# Refining a nanobody against a staphylococcal carboxymuconolactone decarboxylase family protein

The target is a carboxymuconolactone decarboxylase family protein from Staphylococcus. Its site is built from helices and neighbouring loops, with hydrophobic side chains set among charged ones.

Target sequence: MTLIKLSELGETPYQQLLGHNEQLLQSWTTLAQTIEQNLHLQPKVVEEIRRMLAHQSGCSYCKSKGKPEGSKAQFNPKELTAIGFTEVYMTMGTNIPDYLFQELYKVMTDEEIIMLIAYIQFTECQQKFGALVQLEATD

Starting nanobody (VHH): QLQLVESGGGLVQAGGSLRLSCTASGSSNPVGWFRQGPGKEREFVAYIAGRGDLIYYADSVKGRFTISRDNAKNTLYLQMNSLKSEDTAVYYCAAPNPARPGSPVWGKGTRVTVSS

In silico complex, binder last:
Amino acid sequence: MTLIKLSELGETPYQQLLGHNEQLLQSWTTLAQTIEQNLHLQPKVVEEIRRMLAHQSGCSYCKSKGKPEGSKAQFNPKELTAIGFTEVYMTMGTNIPDYLFQELYKVMTDEEIIMLIAYIQFTECQQKFGALVQLEATD
Amino acid sequence: QLQLVESGGGLVQAGGSLRLSCTASGSSNPVGWFRQGPGKEREFVAYIAGRGDLIYYADSVKGRFTISRDNAKNTLYLQMNSLKSEDTAVYYCAAPNPARPGSPVWGKGTRVTVSS
Repeated sequence: MTLIKLSELGETPYQQLLGHNEQLLQSWTTLAQTIEQNLHLQPKVVEEIRRMLAHQSGCSYCKSKGKPEGSKAQFNPKELTAIGFTEVYMTMGTNIPDYLFQELYKVMTDEEIIMLIAYIQFTECQQKFGALVQLEATD
Repeated sequence: QLQLVESGGGLVQAGGSLRLSCTASGSSNPVGWFRQGPGKEREFVAYIAGRGDLIYYADSVKGRFTISRDNAKNTLYLQMNSLKSEDTAVYYCAAPNPARPGSPVWGKGTRVTVSS
């Protein structure tokens, strides 16, 4: 049961939560779009990472958007490295071994690595926000 | 609930081999091995992630240890060859902690002792 009433601004329940302040909704949405547009990863990988993070979060709404695929067959080595970095982050937090960045640099540029990290962090932030207010799944 | 059980440790002569196993109950899969030697801090040994495509070893074990996974059994393995006395340690597997993201779930450990 969502702990705060949703506003009338926004198309999704998450946006309606943010829509209690129109400037917040706009700035948050713009940042989300900037991150996703500059990831240089296929949408399938972006969504896989989102689902992985969601299923470790306490956000029921975020989890309702689908489960991770789990299979490696549809991902190339760069994509599997991004997924793997996320898995190590989910396990170790900020105590990530230096060698992991060496693996990232085999397949990614500085910009791609920074955008991946930004995406993981922003996604986790969003999911924690939803968890705090117990945002519920909807149809 | 997630529980991790390591096994396969024991006493072995230098140059010998052991195979460690880590079986997880629940939905999370273990992704790494760590070890803690006498009077030392827990240190990284090996990871397997990226659905098996991201494998990394600490320099001290590279070429001697092999990490692998059996998804059907939800089991992580560490094949340890050419063992040295400095490999003596308690070995732990690690998995994501749903209750505290960024703080791993650890098993109870399995002891490996390498004699000269």

Residues are numbered sequentially along each chain, without an antibody numbering scheme. All structures and binding outcomes here are computed, not measured.

At the start, binder R51 forms salt bridges with target E48 and E87. Binder F34, F44, Y47 and Y56 cover a hydrophobic patch of target V88, M92, P97 and Y99.

## Design 1: P101W

The predicted grip of the P101W variant on the target neither tightens nor loosens. Proline touches only target Q56, whereas tryptophan also reaches L53, S57, E124 and K128. A wider footprint is not enough here, and the starting design stays.

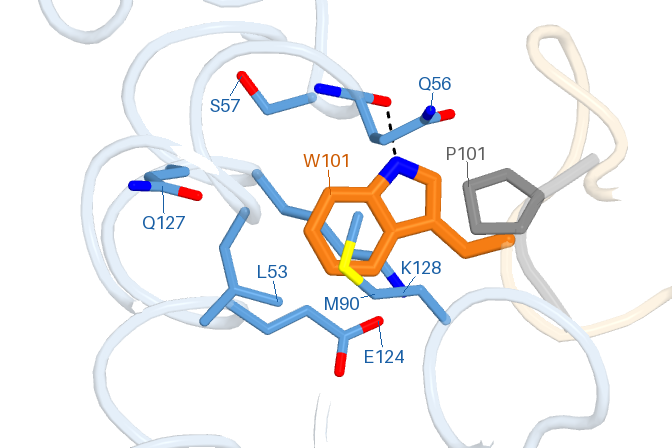
P101W, with the old side chain gray, the new one orange, and target residues including Q56, E124 and K128 blue. In every panel, a dashed line is a polar contact in that particular model; the description keeps to bonds found in a majority of the models.

## Design 2: P96D

P96D ties with the best design so far in predicted binding. Proline rests against target T91, which aspartate only grazes. Binder V31 also leaves T91, but a new salt bridge between binder K62 and target E103 may compensate.

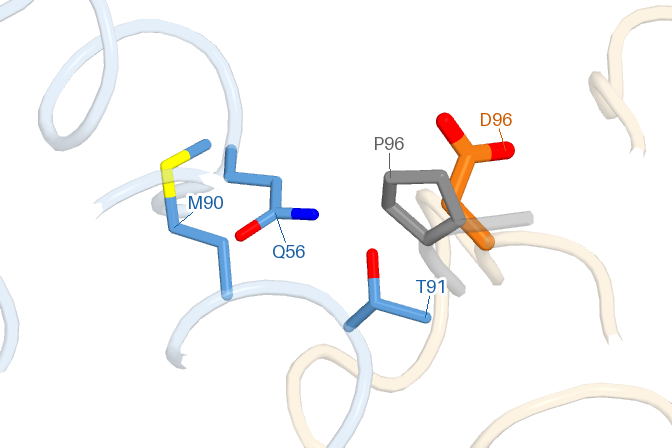
P96D beside target Q56, M90 and T91.

## Design 3: Y47P/L54G/Y56F

Following Y47P/L54G/Y56F, modelled binding is essentially unchanged. Binder positions 47 and 54 surrender their packing, and R51 loses its salt bridge to target E87. Position 56 shifts from target Y99 onto T81, G84, F85, L100 and E103, perhaps offsetting those losses. None of the swaps is kept.

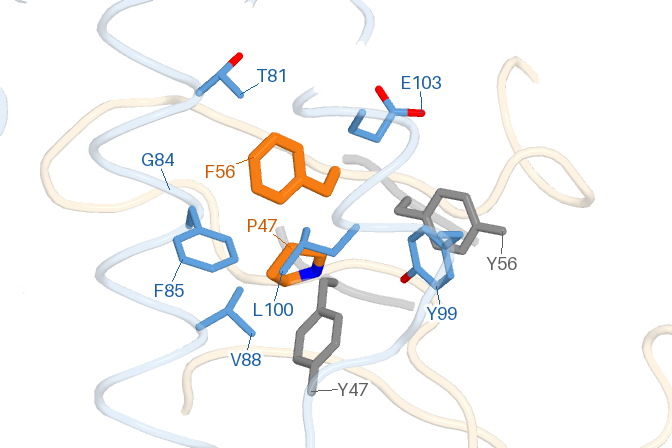
Y56F and Y47P near target F85, V88, Y99 and L100.

## Design 4: P104N

Versus the best design so far, P104N is predicted to bind worse. Proline lies against target T91 and M92, and a flexible, polar asparagine probably suits the methionine less well. The variant cannot be placed reliably, so its contacts are unknown.

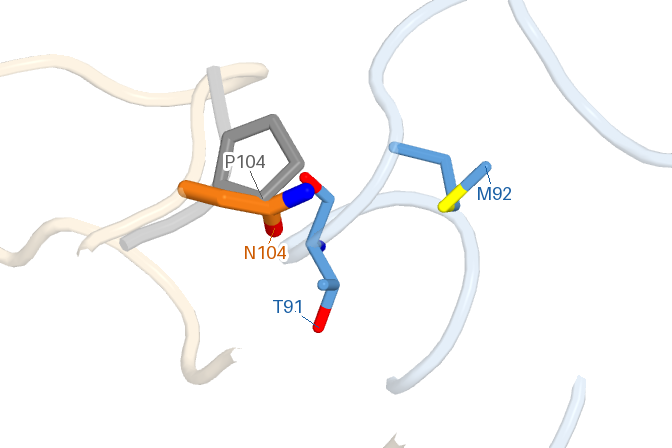
P104N beside target T91 and M92.

## Design 5: G50A/R51K/G102P

The binder is altered by G50A/R51K/G102P, and its expected grip loosens. No dependable binding geometry emerges. The swaps put at risk the R51 salt bridges and the backbone hydrogen bonds from binder G50 to target E87 and binder G102 to target M90. Proline cannot donate a backbone hydrogen bond, but no single swap can be blamed.

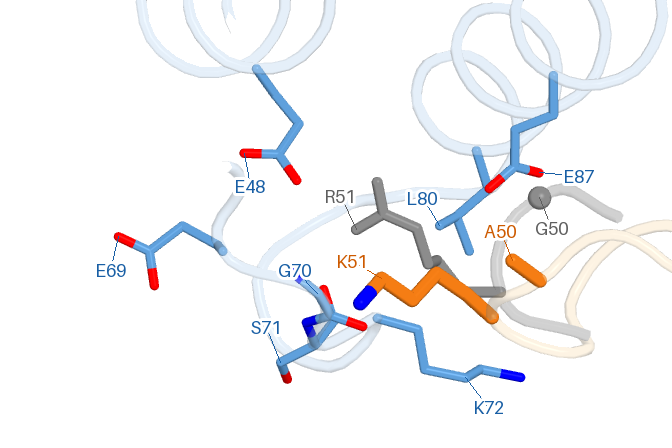
R51K and G50A laid onto the earlier design's pose, near target E48, K72 and E87.

## Design 6: G50W

The G50W variant gains predicted affinity and becomes the best design so far. Position 50 keeps its backbone hydrogen bond to target E87, and the ring adds no packing of its own. Binder R51, however, trades contacts with target G70 and K72 for packing against M52 and a backbone hydrogen bond to E87. The benefit may therefore be indirect, through a repositioned loop.

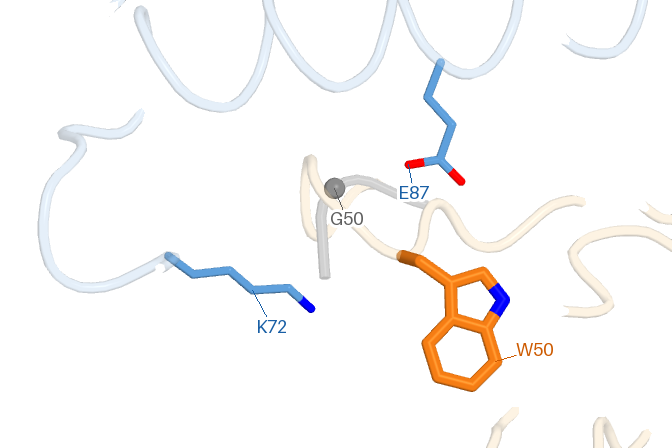
G50W near target K72 and E87, with the old binder laid onto the new pose.

## Design 7: G102T/S103G

The computed grip of the G102T/S103G variant loosens. Before the swaps, binder G102 bonds to the backbone of target M90 and binder S103 brushes target T91; afterwards the placement is uncertain. Moving a glycine may change which turns the loop can adopt.

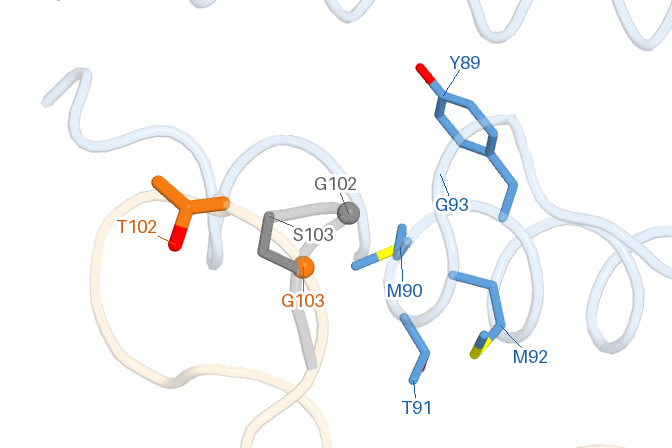
G102T/S103G laid onto the earlier design's pose, beside target M90, T91 and M92.

## Design 8: A49S/G102A

A49S/G102A against the best design so far gives a large predicted advantage to the existing design. Binder A49 only skims target G84 and E87, while binder G102 holds the backbone bond to target M90. Even small additions might disturb this fit, but without a trustworthy structure the cause stays open.

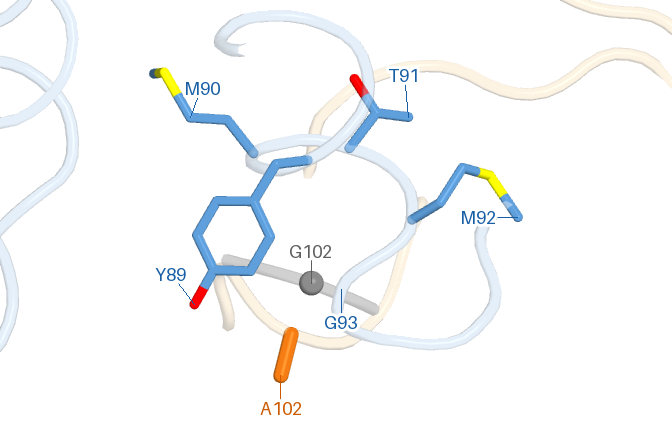
G102A laid onto the earlier design's pose, beside target Y89 through G93.

## Design 9: Y47F/G52F

Following Y47F/G52F, the complex shows greatly improved predicted binding, and both swaps carry forward. Binder G52 hardly reaches the target, whereas F52 nestles among target loop residues G70, S71, K72 and F75 and helical L80 and I83. Binder F47 packs against target V88 and T91 but lacks the tyrosine's hydrogen bond to T91. Burying the new ring at 52 is a plausible explanation, although this design does not separate the swaps.

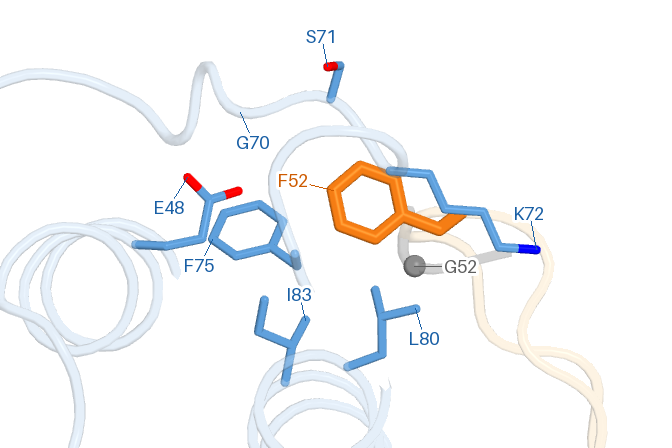
G52F among target K72, F75, L80 and I83, with the old binder laid onto the new pose.

## Design 10: W50G

Versus the best design so far, W50G is predicted to bind about equally well. Binder positions 50 and 51 lose their backbone hydrogen bonds to target E87, and R51 leaves target M52. With F52 present, the loop may depend less on these contacts. W50 stays.

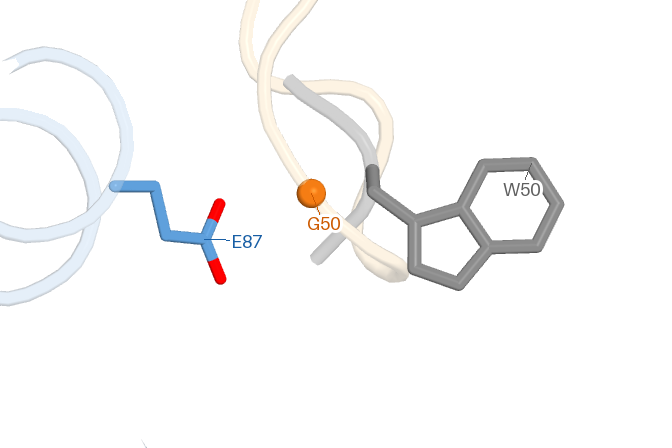
W50G beside target E87.

## Design 11: F47Y/R100P/P101W

The binder is altered by F47Y/R100P/P101W, and its modelled grip tightens, making this the best design so far. Y47 regains its hydrogen bond to target T91. P100 meets target S57 and G58, where arginine had no lasting contact. Position 101 leaves target Q56 to lie across S57, G58, E124, Q127, K128 and A131, hydrogen bonding to E124.

P101W alone made no clear difference in the starting design. The rigid proline may now orient the tryptophan, though the rest of the binder has changed too.

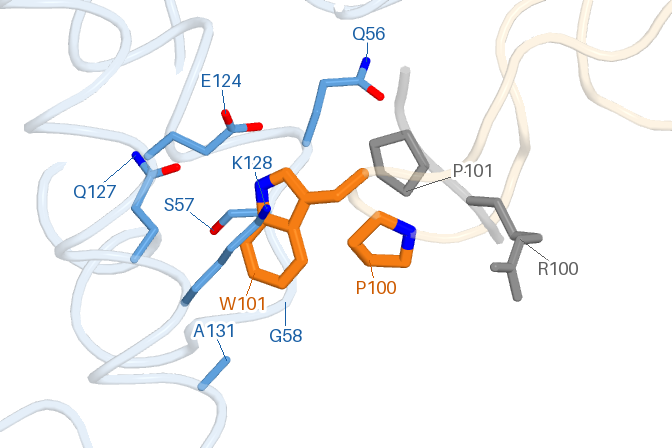
P101W and R100P near target S57, G58, E124 and K128.

## Design 12: Y47F

The Y47F variant keeps its predicted affinity and is not adopted. The ring still covers target V88 and T91, so the lost hydrogen bond seems dispensable. This suggests that the gains in designs 9 and 11 come mainly from the swaps outside position 47.

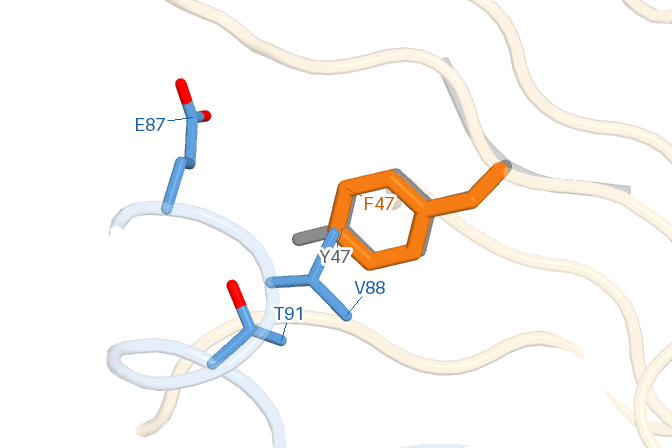
Y47F beside target E87, V88 and T91.

## Design 13: R51H/W101F/G102P

The predicted grip of the R51H/W101F/G102P variant loosens sharply. Histidine offers target E48 a hydrogen bond in place of a salt bridge. F101 holds none of the tryptophan's contacts, and binder P100 lifts off target S57 and G58. Both loops are affected, and either the smaller ring or the stiffer backbone at 102 could explain that detachment.

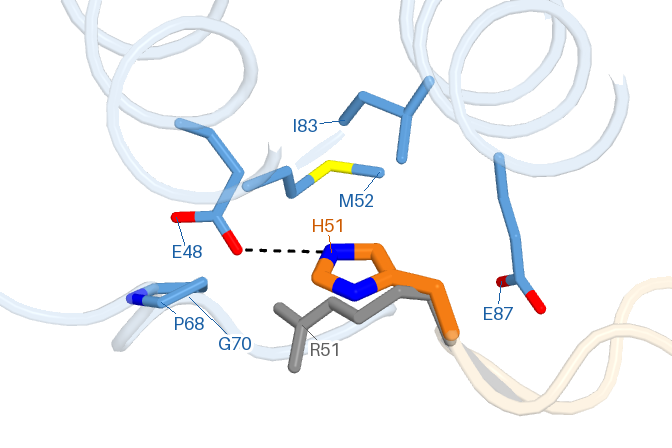
R51H among target E48, M52, P68 and E87.

## Design 14: W50R/P96K/G102N

W50R/P96K/G102N against the best design so far is a tie in computed binding. R50 preserves the backbone bond to target E87, and K96 extends from target T91 to Q56 and M90. Binder G102 already lacks its earlier bond to M90, so asparagine may have little to disrupt.

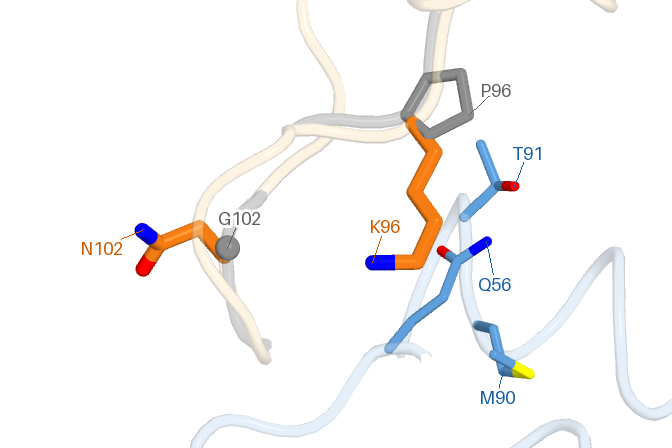
P96K and G102N near target Q56, M90 and T91.

## Design 15: P96K

Following P96K alone, predicted binding is again about the same. Lysine adds target Q56 and M90 to the proline's contact with T91, perhaps at the cost of ordering a flexible side chain. P96 stays.

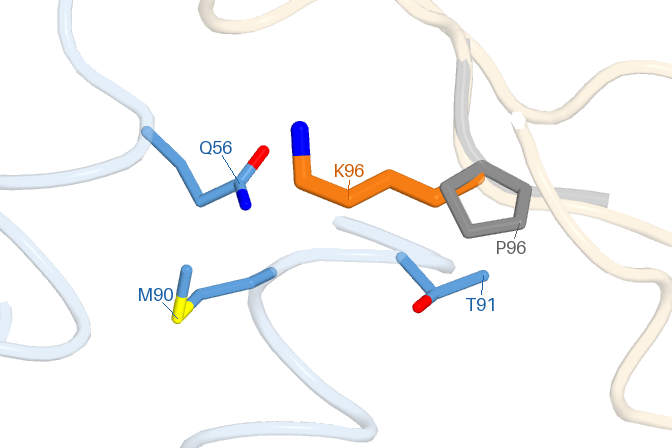
P96K beside target Q56, M90 and T91.

## Design 16: Y47H/P104S

Versus the best design so far, Y47H/P104S is expected to bind far worse. H47 retains target V88 but loses T91, while S104 exchanges packing against target M92 for a hydrogen bond to the T91 backbone. Both swaps bring polar groups to a largely hydrophobic surface, a likely liability, though their shares of the loss are unknown.

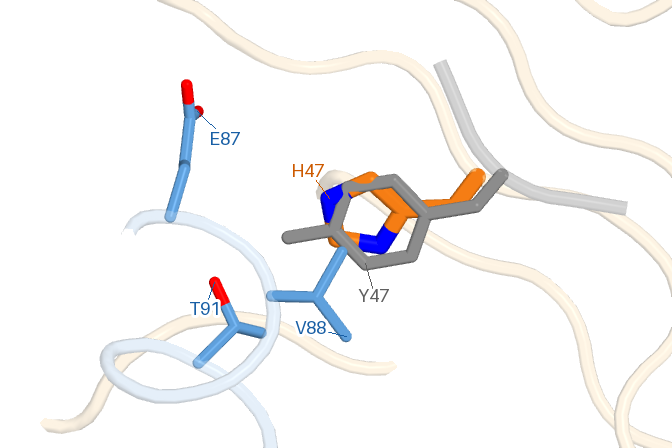
Y47H beside target E87, V88 and T91.

## Design 17: W50K/F52Y/L54I

The binder is altered by W50K/F52Y/L54I, and its predicted grip stays much as it was. K50 keeps the backbone bond to target E87, and I54 settles against target L80. Y52 preserves the phenylalanine's packing and adds hydrogen bonds to target E48 and G70, while binder W101 loses its bond to target E124. The new bonds may merely replace bonds to water. The swaps are not kept.

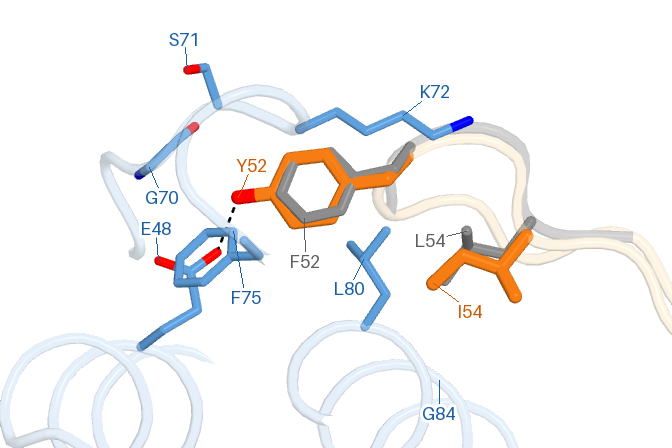
F52Y and L54I near target E48, G70, F75 and L80.

## Design 18: P100Y

The P100Y variant loses predicted affinity. Proline sits against target S57 and G58, but tyrosine finds no stable partner. Binder W101 shifts toward target L53 and M90, giving up G58, Q127 and the E124 hydrogen bond. This supports the idea that proline positions its neighbour.

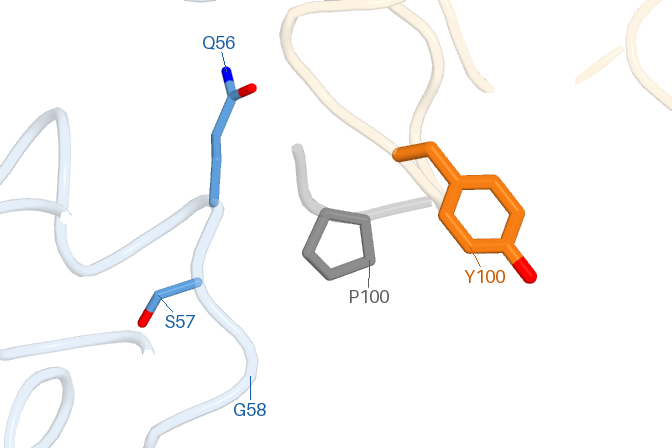
P100Y beside target Q56, S57 and G58.

## What this target wants from a binder

The best overall is design 11, which carries G50W/G52F/R100P/P101W relative to the start. It is predicted to bind far better than the starting nanobody, and its interface is modelled with confidence.

Final sequence: QLQLVESGGGLVQAGGSLRLSCTASGSSNPVGWFRQGPGKEREFVAYIAWRFDLIYYADSVKGRFTISRDNAKNTLYLQMNSLKSEDTAVYYCAAPNPAPWGSPVWGKGTRVTVSS

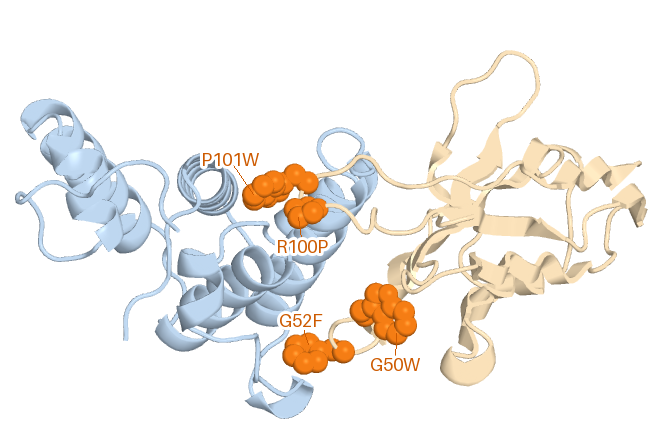
The final complex, with the target pale blue, the binder pale orange, and side chains that differ from the start as orange spheres.

The predictions favor an aromatic ring, phenylalanine or tyrosine, at binder position 52, against target F75, L80 and I83. Next to it, the best design retains R51, paired with target E48. They also favor proline at binder 100 with tryptophan at 101, spanning the target's S57–G58 loop and the helical surface from E124 to A131. Target V88, T91 and M92 appear to suit tyrosine or phenylalanine at binder 47 and proline at 104.

Binder position 50 acts through its backbone: tryptophan helps early, but later designs tolerate glycine, arginine or lysine. Position 96 is also permissive.

The predictions argue against small polar residues at binder 104 and tyrosine at 100. Changes at 51 and 102 call for caution, although they appear only in combinations and one design tolerates N102. Extra contacts alone do not ensure stronger predicted binding.